# Designing a minibinder against the archaeal protein D7I04_01665

The target is UPF0235 protein D7I04_01665 from Archaea, possibly just one domain of it. Its binding site is a patch of strands and loops where a tryptophan sits among charged and polar side chains.

Target sequence: MSHRWLVESGDDVLIFIHMLPNSSKKSIFGVDKWRDRLKVSVLSPPISGQANMELVELISSWASVKKKNVVIEKGHKTQQKTVRIKNIKYEHIFQLIGE

The binder has 94 residues and three helices.

Starting binder sequence: SSLEEMSQEERVERFREHAVQALRINARLDYLESQEEQSPEIQAEIARLEAEKQRLVDQGDAIEQFDQQRGYYFEGNELAILAWAEAELEQQNQ

Predicted structure:
């Protein structure tokens, strides 16, 4: 419960993310247990929504969903993002972290 | 002391201290959440610990953000997290 980077929300899931913009590598590193957030890096600078667009693209590819189903709900201007993936199972996303 | 007055090495060490304490709180939360009964007293302690952990995370995030604004890649953050995560996993697997 205290480690809830991934939460069910109706037919959707919410992913709590810590994003590092301006990185040398675009990657999903796994869960930062001490933050309870999925740690993600993107290449784009954090200007004019570039990093946000790259994040949406990365998450949609990672989860094998259409980009239109990936929405940043909170944190557009911060490193701490709340991302919704529409119409997907909690277990589908949880399995991607590689137990 | 303020973040401006710290060396980068001091900020990395402070960050690591926050992360370690947050991870120790995780262990206590795991224990409390495993209890067969979730009494109001246990639920209140869980809430208190979650608030304390969030404060530690906020403090670590402030350190990371300070260094990122100065153009530093915060490698100490990554090293501390990886080292501690490995140690935690080894303990859980014993």
């Amino acid at each position: 419960m205290s480690h809830r980077w991934l939460v069910e929300s109706g037919d959707d899931v919410l992913i709590f993310i810590h994003m590092l913009p301006n990185s040398s590598k675009k990657s999903i590193f796994g869960v930062d247990k001490w933050r309870d957030r999925l740690k993600v890096s993107v290449l784009s600078p954090p200007i004019s929504g570039q990093a946000n667009m790259e994040l949406v693209e990365l998450i949609s590819s990672w989860a094998s969903v259409k980009k239109k189903n990936v929405v940043i709900e909170k944190g557009h201007k911060t490193q701490q993002k709340t991302v919704r993936i529409k119409n997907i199972k909690y277990e589908h996303i949880f399995q991607l972290i590689g137990e | 002391s303020s973040l401006e007055e710290m060396s980068q090495e001091e900020r990395v060490e402070r960050f690591r201290e926050h992360a370690v304490q947050a991870l120790r709180i995780n262990a206590r939360l795991d224990y409390l959440e495993s209890q067969e009964e979730q009494s109001p007293e246990i639920q209140a302690e869980i809430a208190r610990l979650e608030a304390e952990k969030q404060r530690l995370v906020d403090q670590g995030d402030a350190i990371e953000q300070f260094d990122q604004q100065r153009g530093y890649y915060f490698e100490g953050n990554e090293l501390a997290i990886l080292a501690w995560a490995e140690a935690e996993l080894e303990q859980q697997n014993q």

At the outset, the binder's F15, A19, A22, L23, V57 and I81 gather around the target's W34. On the polar side, binder K53 forms a salt bridge with target D36, while binder D61 and E64 pair with target R35.

Every complex described here is a computer model, and every outcome is predicted from those models rather than measured. Each trial makes one mutation in the template, meaning the best design so far.

## Trial 1: D30L

Q: What happens when D30L puts a leucine in place of an aspartate in the binder's first helix?

A: The ranking stays about level, and the template is kept. D30 only grazes the target's S2, whereas L30 rests against its M1. Leucine is a reasonable partner for methionine, but this contact at the tip of the target chain appears to add little.

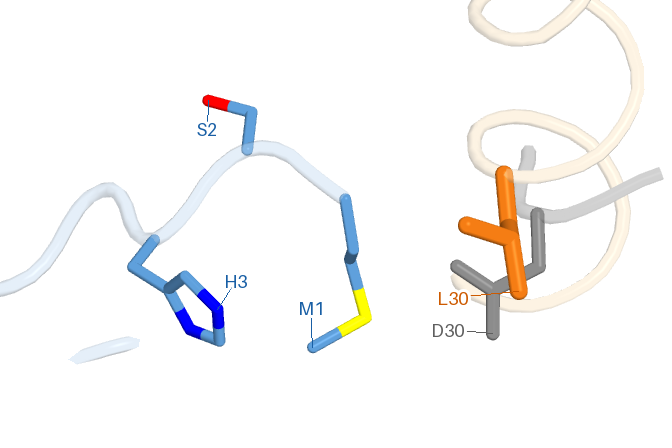
D30L near target M1, S2 and H3, with the old side chain in gray, the new one in orange and target residues in blue. Throughout, dashed lines are the polar contacts of just the one model drawn; some don't hold up in repeat predictions, and the text doesn't count them.

## Trial 2: K53N

Q: How does the design respond to K53N, in the second helix?

A: It ranks far lower. K53 forms a salt bridge with target D36, and with asparagine there the binder cannot be placed reliably on the target. A short, neutral amide probably cannot supply the reach and charge of lysine, so K53 stays.

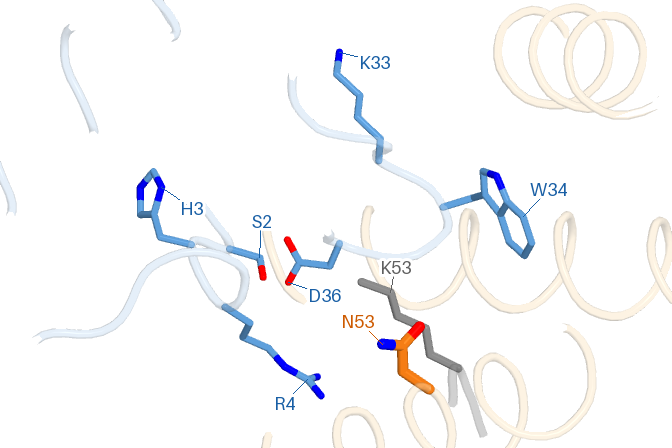
K53N, with target residues including K33, W34 and D36.

## Trial 3: K53F

Q: And if the same position takes an aromatic ring, with K53F?

A: The modelled interaction gets much weaker, and the mutation is dropped. Again, no dependable binding arrangement emerges. Phenylalanine and asparagine differ in size and polarity, but neither can form a salt bridge with target D36, which points to the missing charge as the shared problem.

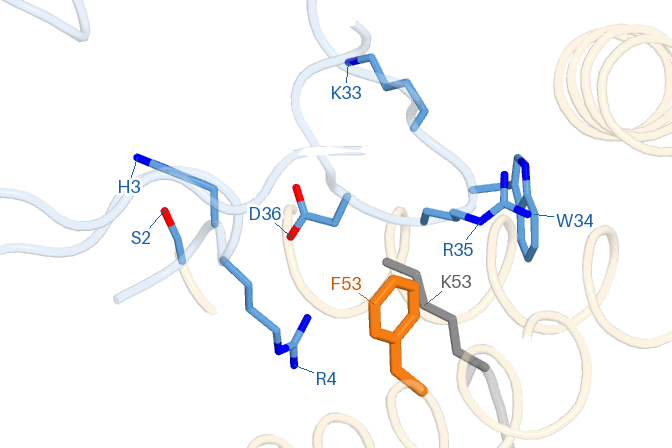
K53F, with target residues including K33, W34, R35 and D36.

## Trial 4: A19V

Q: A19V adds two methyl groups to a side chain in the first helix. What follows?

A: The design ranks higher and becomes the template. Alanine and valine both lie against target W34, so the partner is unchanged. The likely gain is in fit, with valine filling more of the space beside the flat, largely nonpolar indole ring.

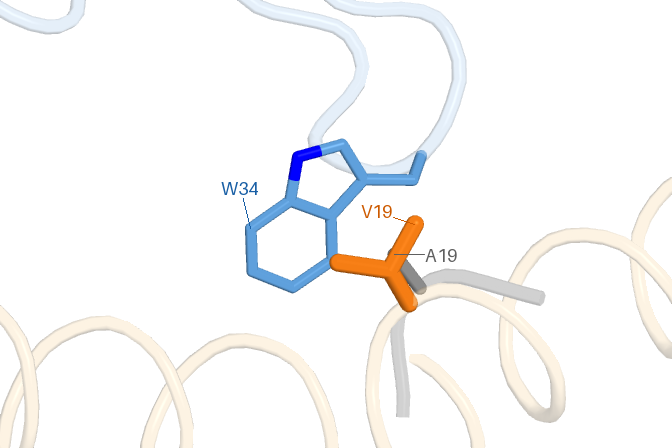
A19V beside target W34.

## Trial 5: L89V

Q: What does L89V, which shortens a side chain in the third helix, do to the ranking?

A: It makes no appreciable difference, so L89 remains. Neither residue keeps up any contact with the target, and exchanging one nonpolar side chain for another seems to be tolerated here.

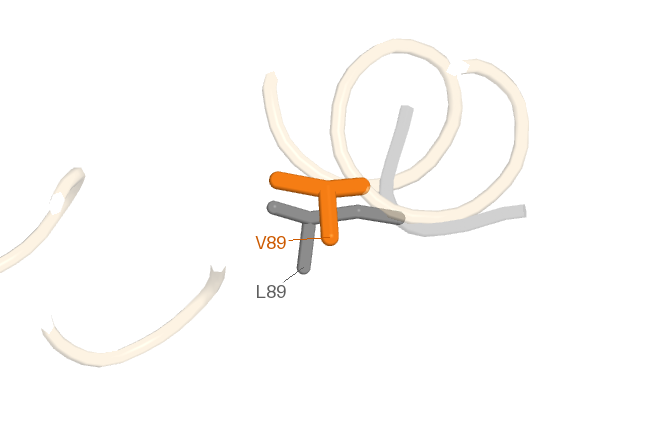
L89V, with no target residue close enough to be drawn.

## Trial 6: Q92E

Q: Near the end of the third helix, Q92E adds a negative charge. How does it fare?

A: The modelled interaction is essentially unchanged, and the template stands. Position 92 has no lasting target contact as either glutamine or glutamate. Elsewhere, binder E75 settles against target L20, without evident benefit.

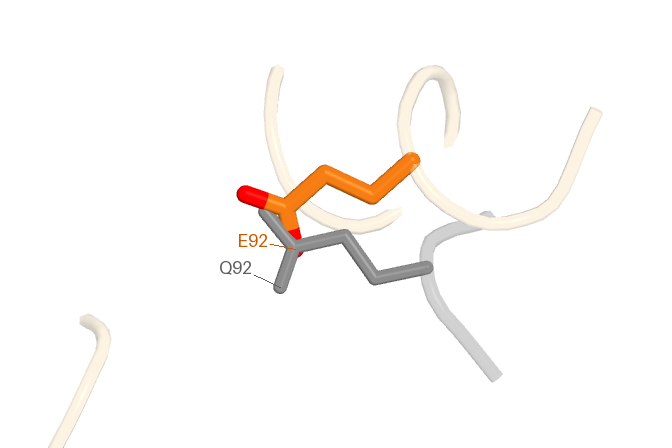
Q92E, with no target residue within drawing range.

## Trial 7: A27P

Q: What comes of placing a proline in the first helix, with A27P?

A: The modelled interaction gets stronger, and P27 joins the template. Neither alanine nor proline holds a target contact here, but other binder residues gain some. D30 hydrogen-bonds to the backbone of target M1, and E50 lies against target R4 and forms a salt bridge with it.

Proline lacks a backbone amide hydrogen and often bends or breaks a helix. Here it may adjust the helix so that the binder meets the target's N-terminal stretch more closely.

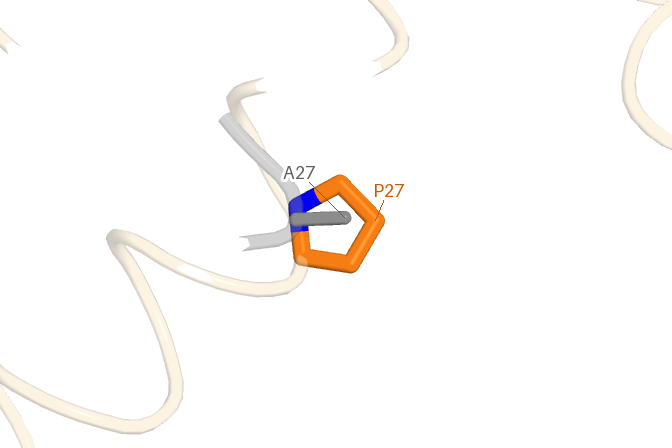
A27P, with no target residue near enough to show.

## Trial 8: E64Q

Q: E64Q turns an acid in the second helix into its amide. Where does that leave the design?

A: It ranks lower, so E64 is retained. Glutamate hydrogen-bonds to target H18 and forms a salt bridge with target R35. Glutamine hydrogen-bonds to both but gives up the charge pairing, which suggests that the charge itself matters. Binder D30 and E75 also lose hydrogen bonds to the target backbone, at M1 and S24 respectively.

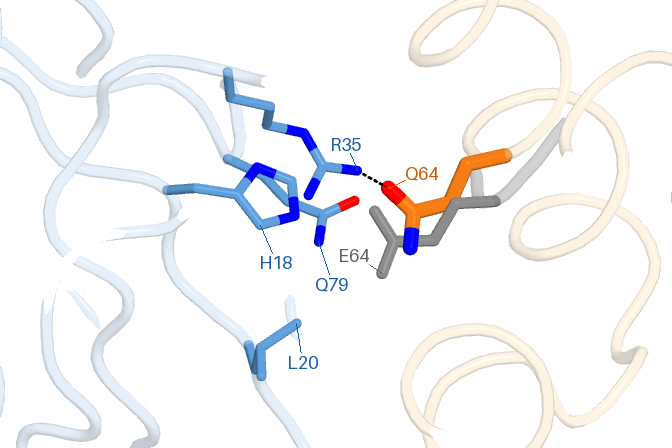
E64Q among target H18, L20, R35 and Q79.

## Trial 9: E88Q

Q: What about the same exchange in the third helix, E88Q?

A: This design ranks higher and takes over as the template. Position 88 has no stable target contact before or after. Binder E78, however, now nestles against target D32 and K33 and hydrogen-bonds to the K33 backbone. Meanwhile, the hydrogen bonds from binder D30 to target M1 and binder D61 to target Q80 disappear, as does the packing of binder Y73 against target N22.

The new seating of E78 may outweigh those losses, though the contacts do not show how Q88 brings it about.

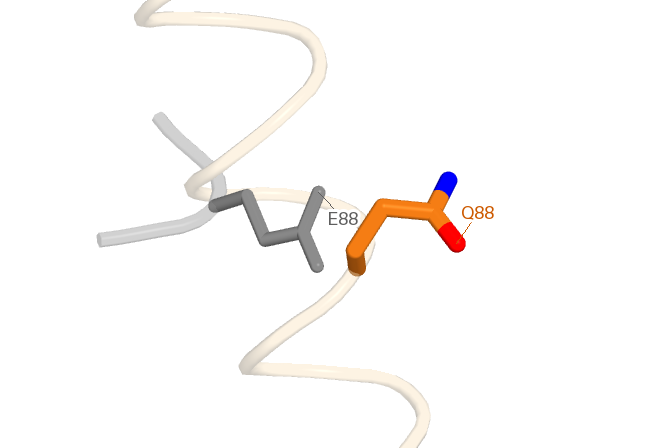
E88Q, with the old binder laid onto the new pose and no target residue close enough to be drawn.

## Trial 10: E64V

Q: Suppose position 64 becomes small and nonpolar, with E64V. What then?

A: The modelled interaction gets weaker, and the template is unchanged. Valine merely brushes target R35 and Q79, giving up glutamate's hydrogen bond to H18 and salt bridge with R35. Both replacements tried here lack that salt bridge, which supports a preference for an acid.

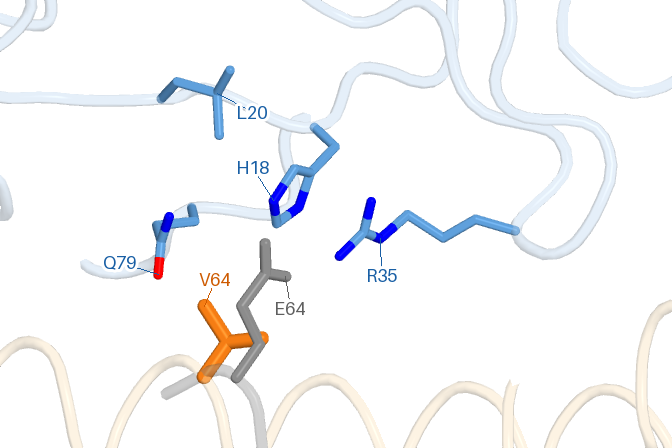
E64V among target H18, L20, R35 and Q79.

## Trial 11: Y73L

Q: How does Y73L, in the loop between the second and third helices, compare with the template?

A: It ranks lower and is set aside. Tyrosine makes only glancing contact with target N22, and leucine has no regular partner. Binder E78 leaves target D32 and K33 for salt bridges with R35 and K39, while binder D61 regains its hydrogen bond to target Q80. The tyrosine may therefore act indirectly, by helping to position the third helix.

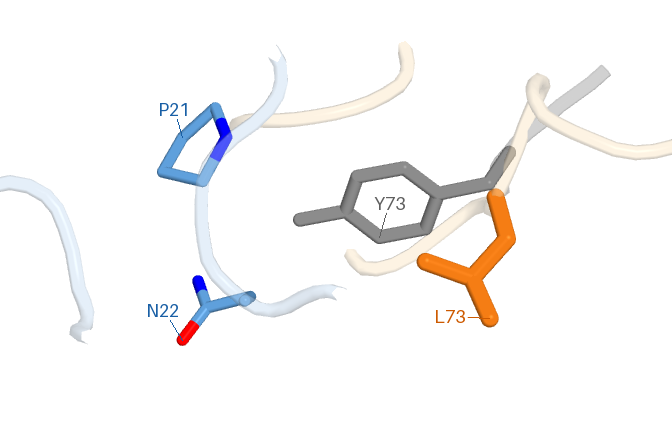
Y73L near target P21 and N22.

## Trial 12: K53P

Q: What does a proline do in the second helix, with K53P?

A: The design ranks far lower, and lysine is kept. In this template, K53 pairs with target D36, lies along W34 and hydrogen-bonds to the backbone of K33. The proline variant yields no trustworthy placement of the binder. Helix distortion may contribute, but losing lysine's charge and reach is common to all three replacements.

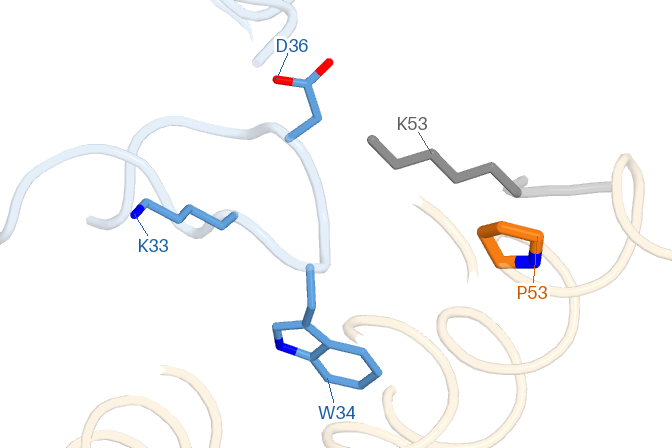
K53P beside target K33, W34 and D36.

## Trial 13: Y73P

Q: And a proline in the loop, with Y73P?

A: The modelled interaction weakens, so Y73 stays. The light touch on target N22 is gone. As with leucine, binder D61 regains target Q80 while binder E78 loses its packing against target D32. The repeated pattern suggests that this loop influences how E78 sits.

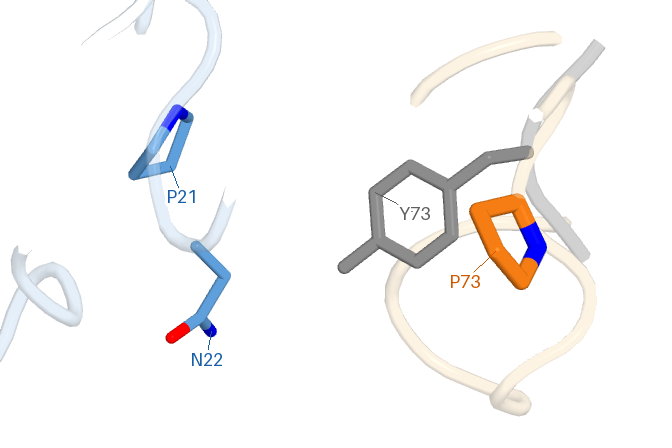
Y73P near target P21 and N22.

## Trial 14: E78D

Q: E78D keeps a negative charge in the third helix but shortens the side chain by one carbon. What is the result?

A: It ranks lower and is not carried forward. E78 fits against target D32, K33 and W34 and hydrogen-bonds to the backbone of the last two. Aspartate instead forms salt bridges with target R35 and K39, while remaining, like glutamate, near the negative charge of D32. Glutamate's extra length seems to allow a backbone grip worth more than those new charge pairs.

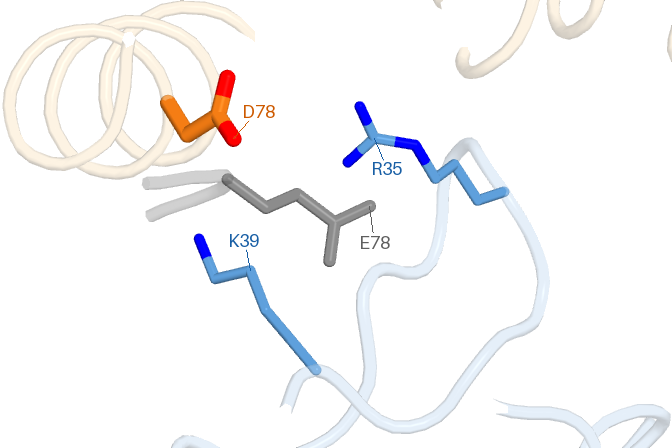
E78D near target R35 and K39, with the old binder laid onto the new pose.

## Trial 15: V19A

Q: With P27 and Q88 now in place, what happens if V19A restores the original alanine?

A: The modelled interaction gets weaker, and valine remains. Alanine still touches target W34, but binder E78 loses its packing against target D32 and W34 and its hydrogen bond to the W34 backbone. Valine's fit may thus help to seat other parts of the interface.

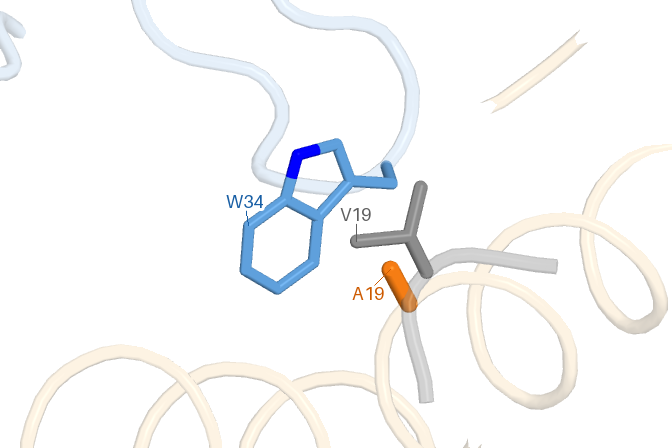
V19A beside target W34.

## Trial 16: V57L

Q: V57L lengthens a nonpolar side chain in the second helix. How does the design rank?

A: Far lower, so the template keeps V57. Valine sits against target W34 and R35, while the leucine variant has no reliably predicted pose. There are no new contacts to inspect, but the space may be too tight for leucine's extra carbon and different branching.

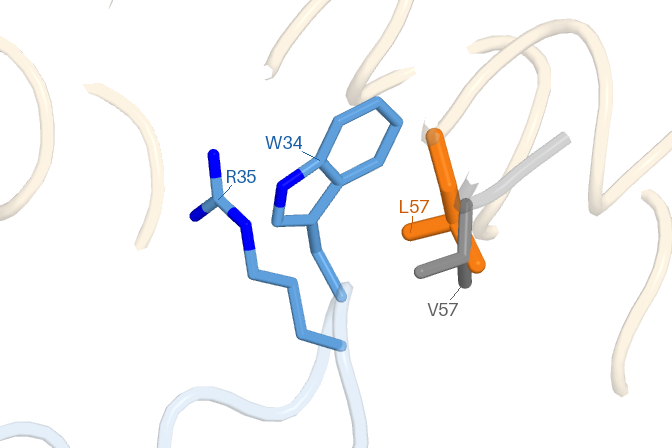
V57L beside target W34 and R35.

## Trial 17: L29Y

Q: What is the effect of L29Y, which brings a phenol ring into the first helix?

A: The modelled interaction becomes much weaker, and L29 is retained. Leucine rests against target R4, whereas tyrosine scarcely meets it. Binder E33 loses its salt bridge with R4, and binder E78 its packing against target D32. The bulkier ring plausibly disturbs an arrangement in which leucine supports the arginine while an acid pairs with its tip.

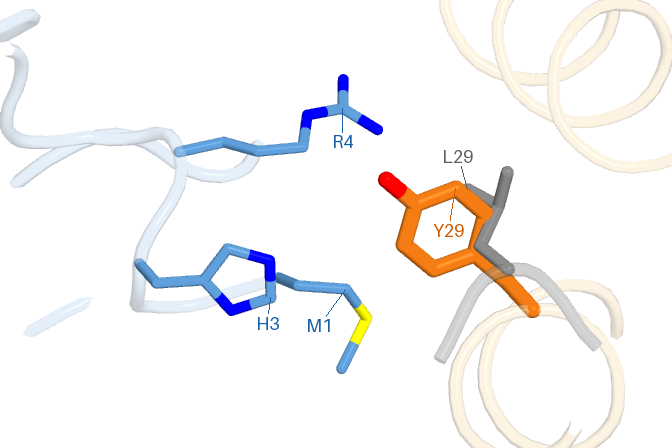
L29Y near target M1, H3 and R4.

## Trial 18: V19L

Q: What if position 19 grows by one carbon, with V19L?

A: The design ranks far lower, and valine stays. Leucine still contacts target W34, but the binder shifts on the target. Binder N26 and E78 both lose hydrogen bonds to the backbone of target K33, and E78 no longer packs against target D32. Alanine appears too small for this space and leucine too large.

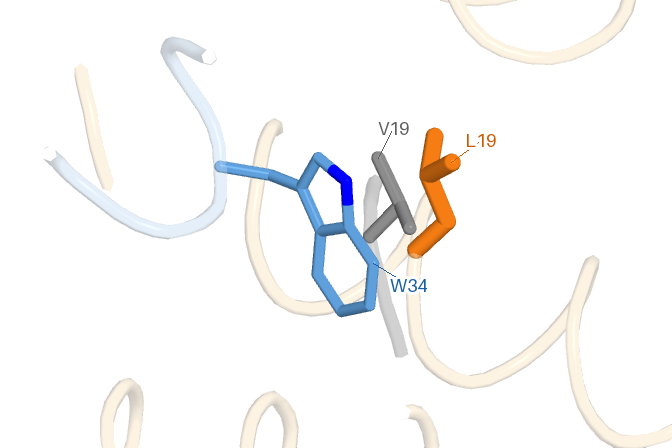
V19L beside target W34.

## The final design

The best design is the template from trial 9, carrying A19V, A27P and E88Q. It ranks far higher than the starting binder, and its interface is predicted with confidence.

Final binder sequence: SSLEEMSQEERVERFREHVVQALRINPRLDYLESQEEQSPEIQAEIARLEAEKQRLVDQGDAIEQFDQQRGYYFEGNELAILAWAEAQLEQQNQ

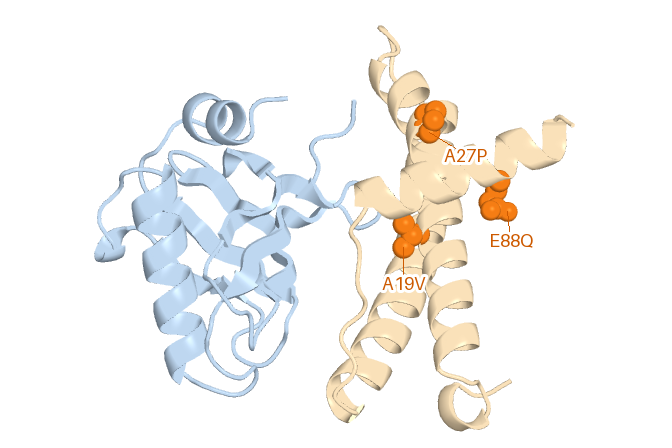
The whole final complex, with the target in pale blue, the binder in pale orange and side chains that differ from the start as orange spheres.

## What this target wants from a binder

The predictions favor a closely fitted nonpolar pocket for target W34, built from binder F15, V19, A22, L23 and V57. Valine is the best residue tried at both 19 and 57.

Around that pocket, they favor lysine at binder position 53 to pair with target D36, glutamate at 64 for target H18 and R35, and glutamate at 78 to reach the backbone of target K33 and W34. Leucine at 29 suits target R4, which also pairs with binder E33 and E50. Binder N26, D61 and Q68 add polar contacts to target K33, R35 and Q79 respectively, though no trial tests them. Binder P27, Y73 and Q88 appear to help indirectly.

The models argue against replacing the binder's K53 or Y73, neutralizing E64, shortening E78 or V19, and adding bulk at 19, 29 or 57. At this site, a difference of one carbon can be enough to make the predicted interaction much weaker.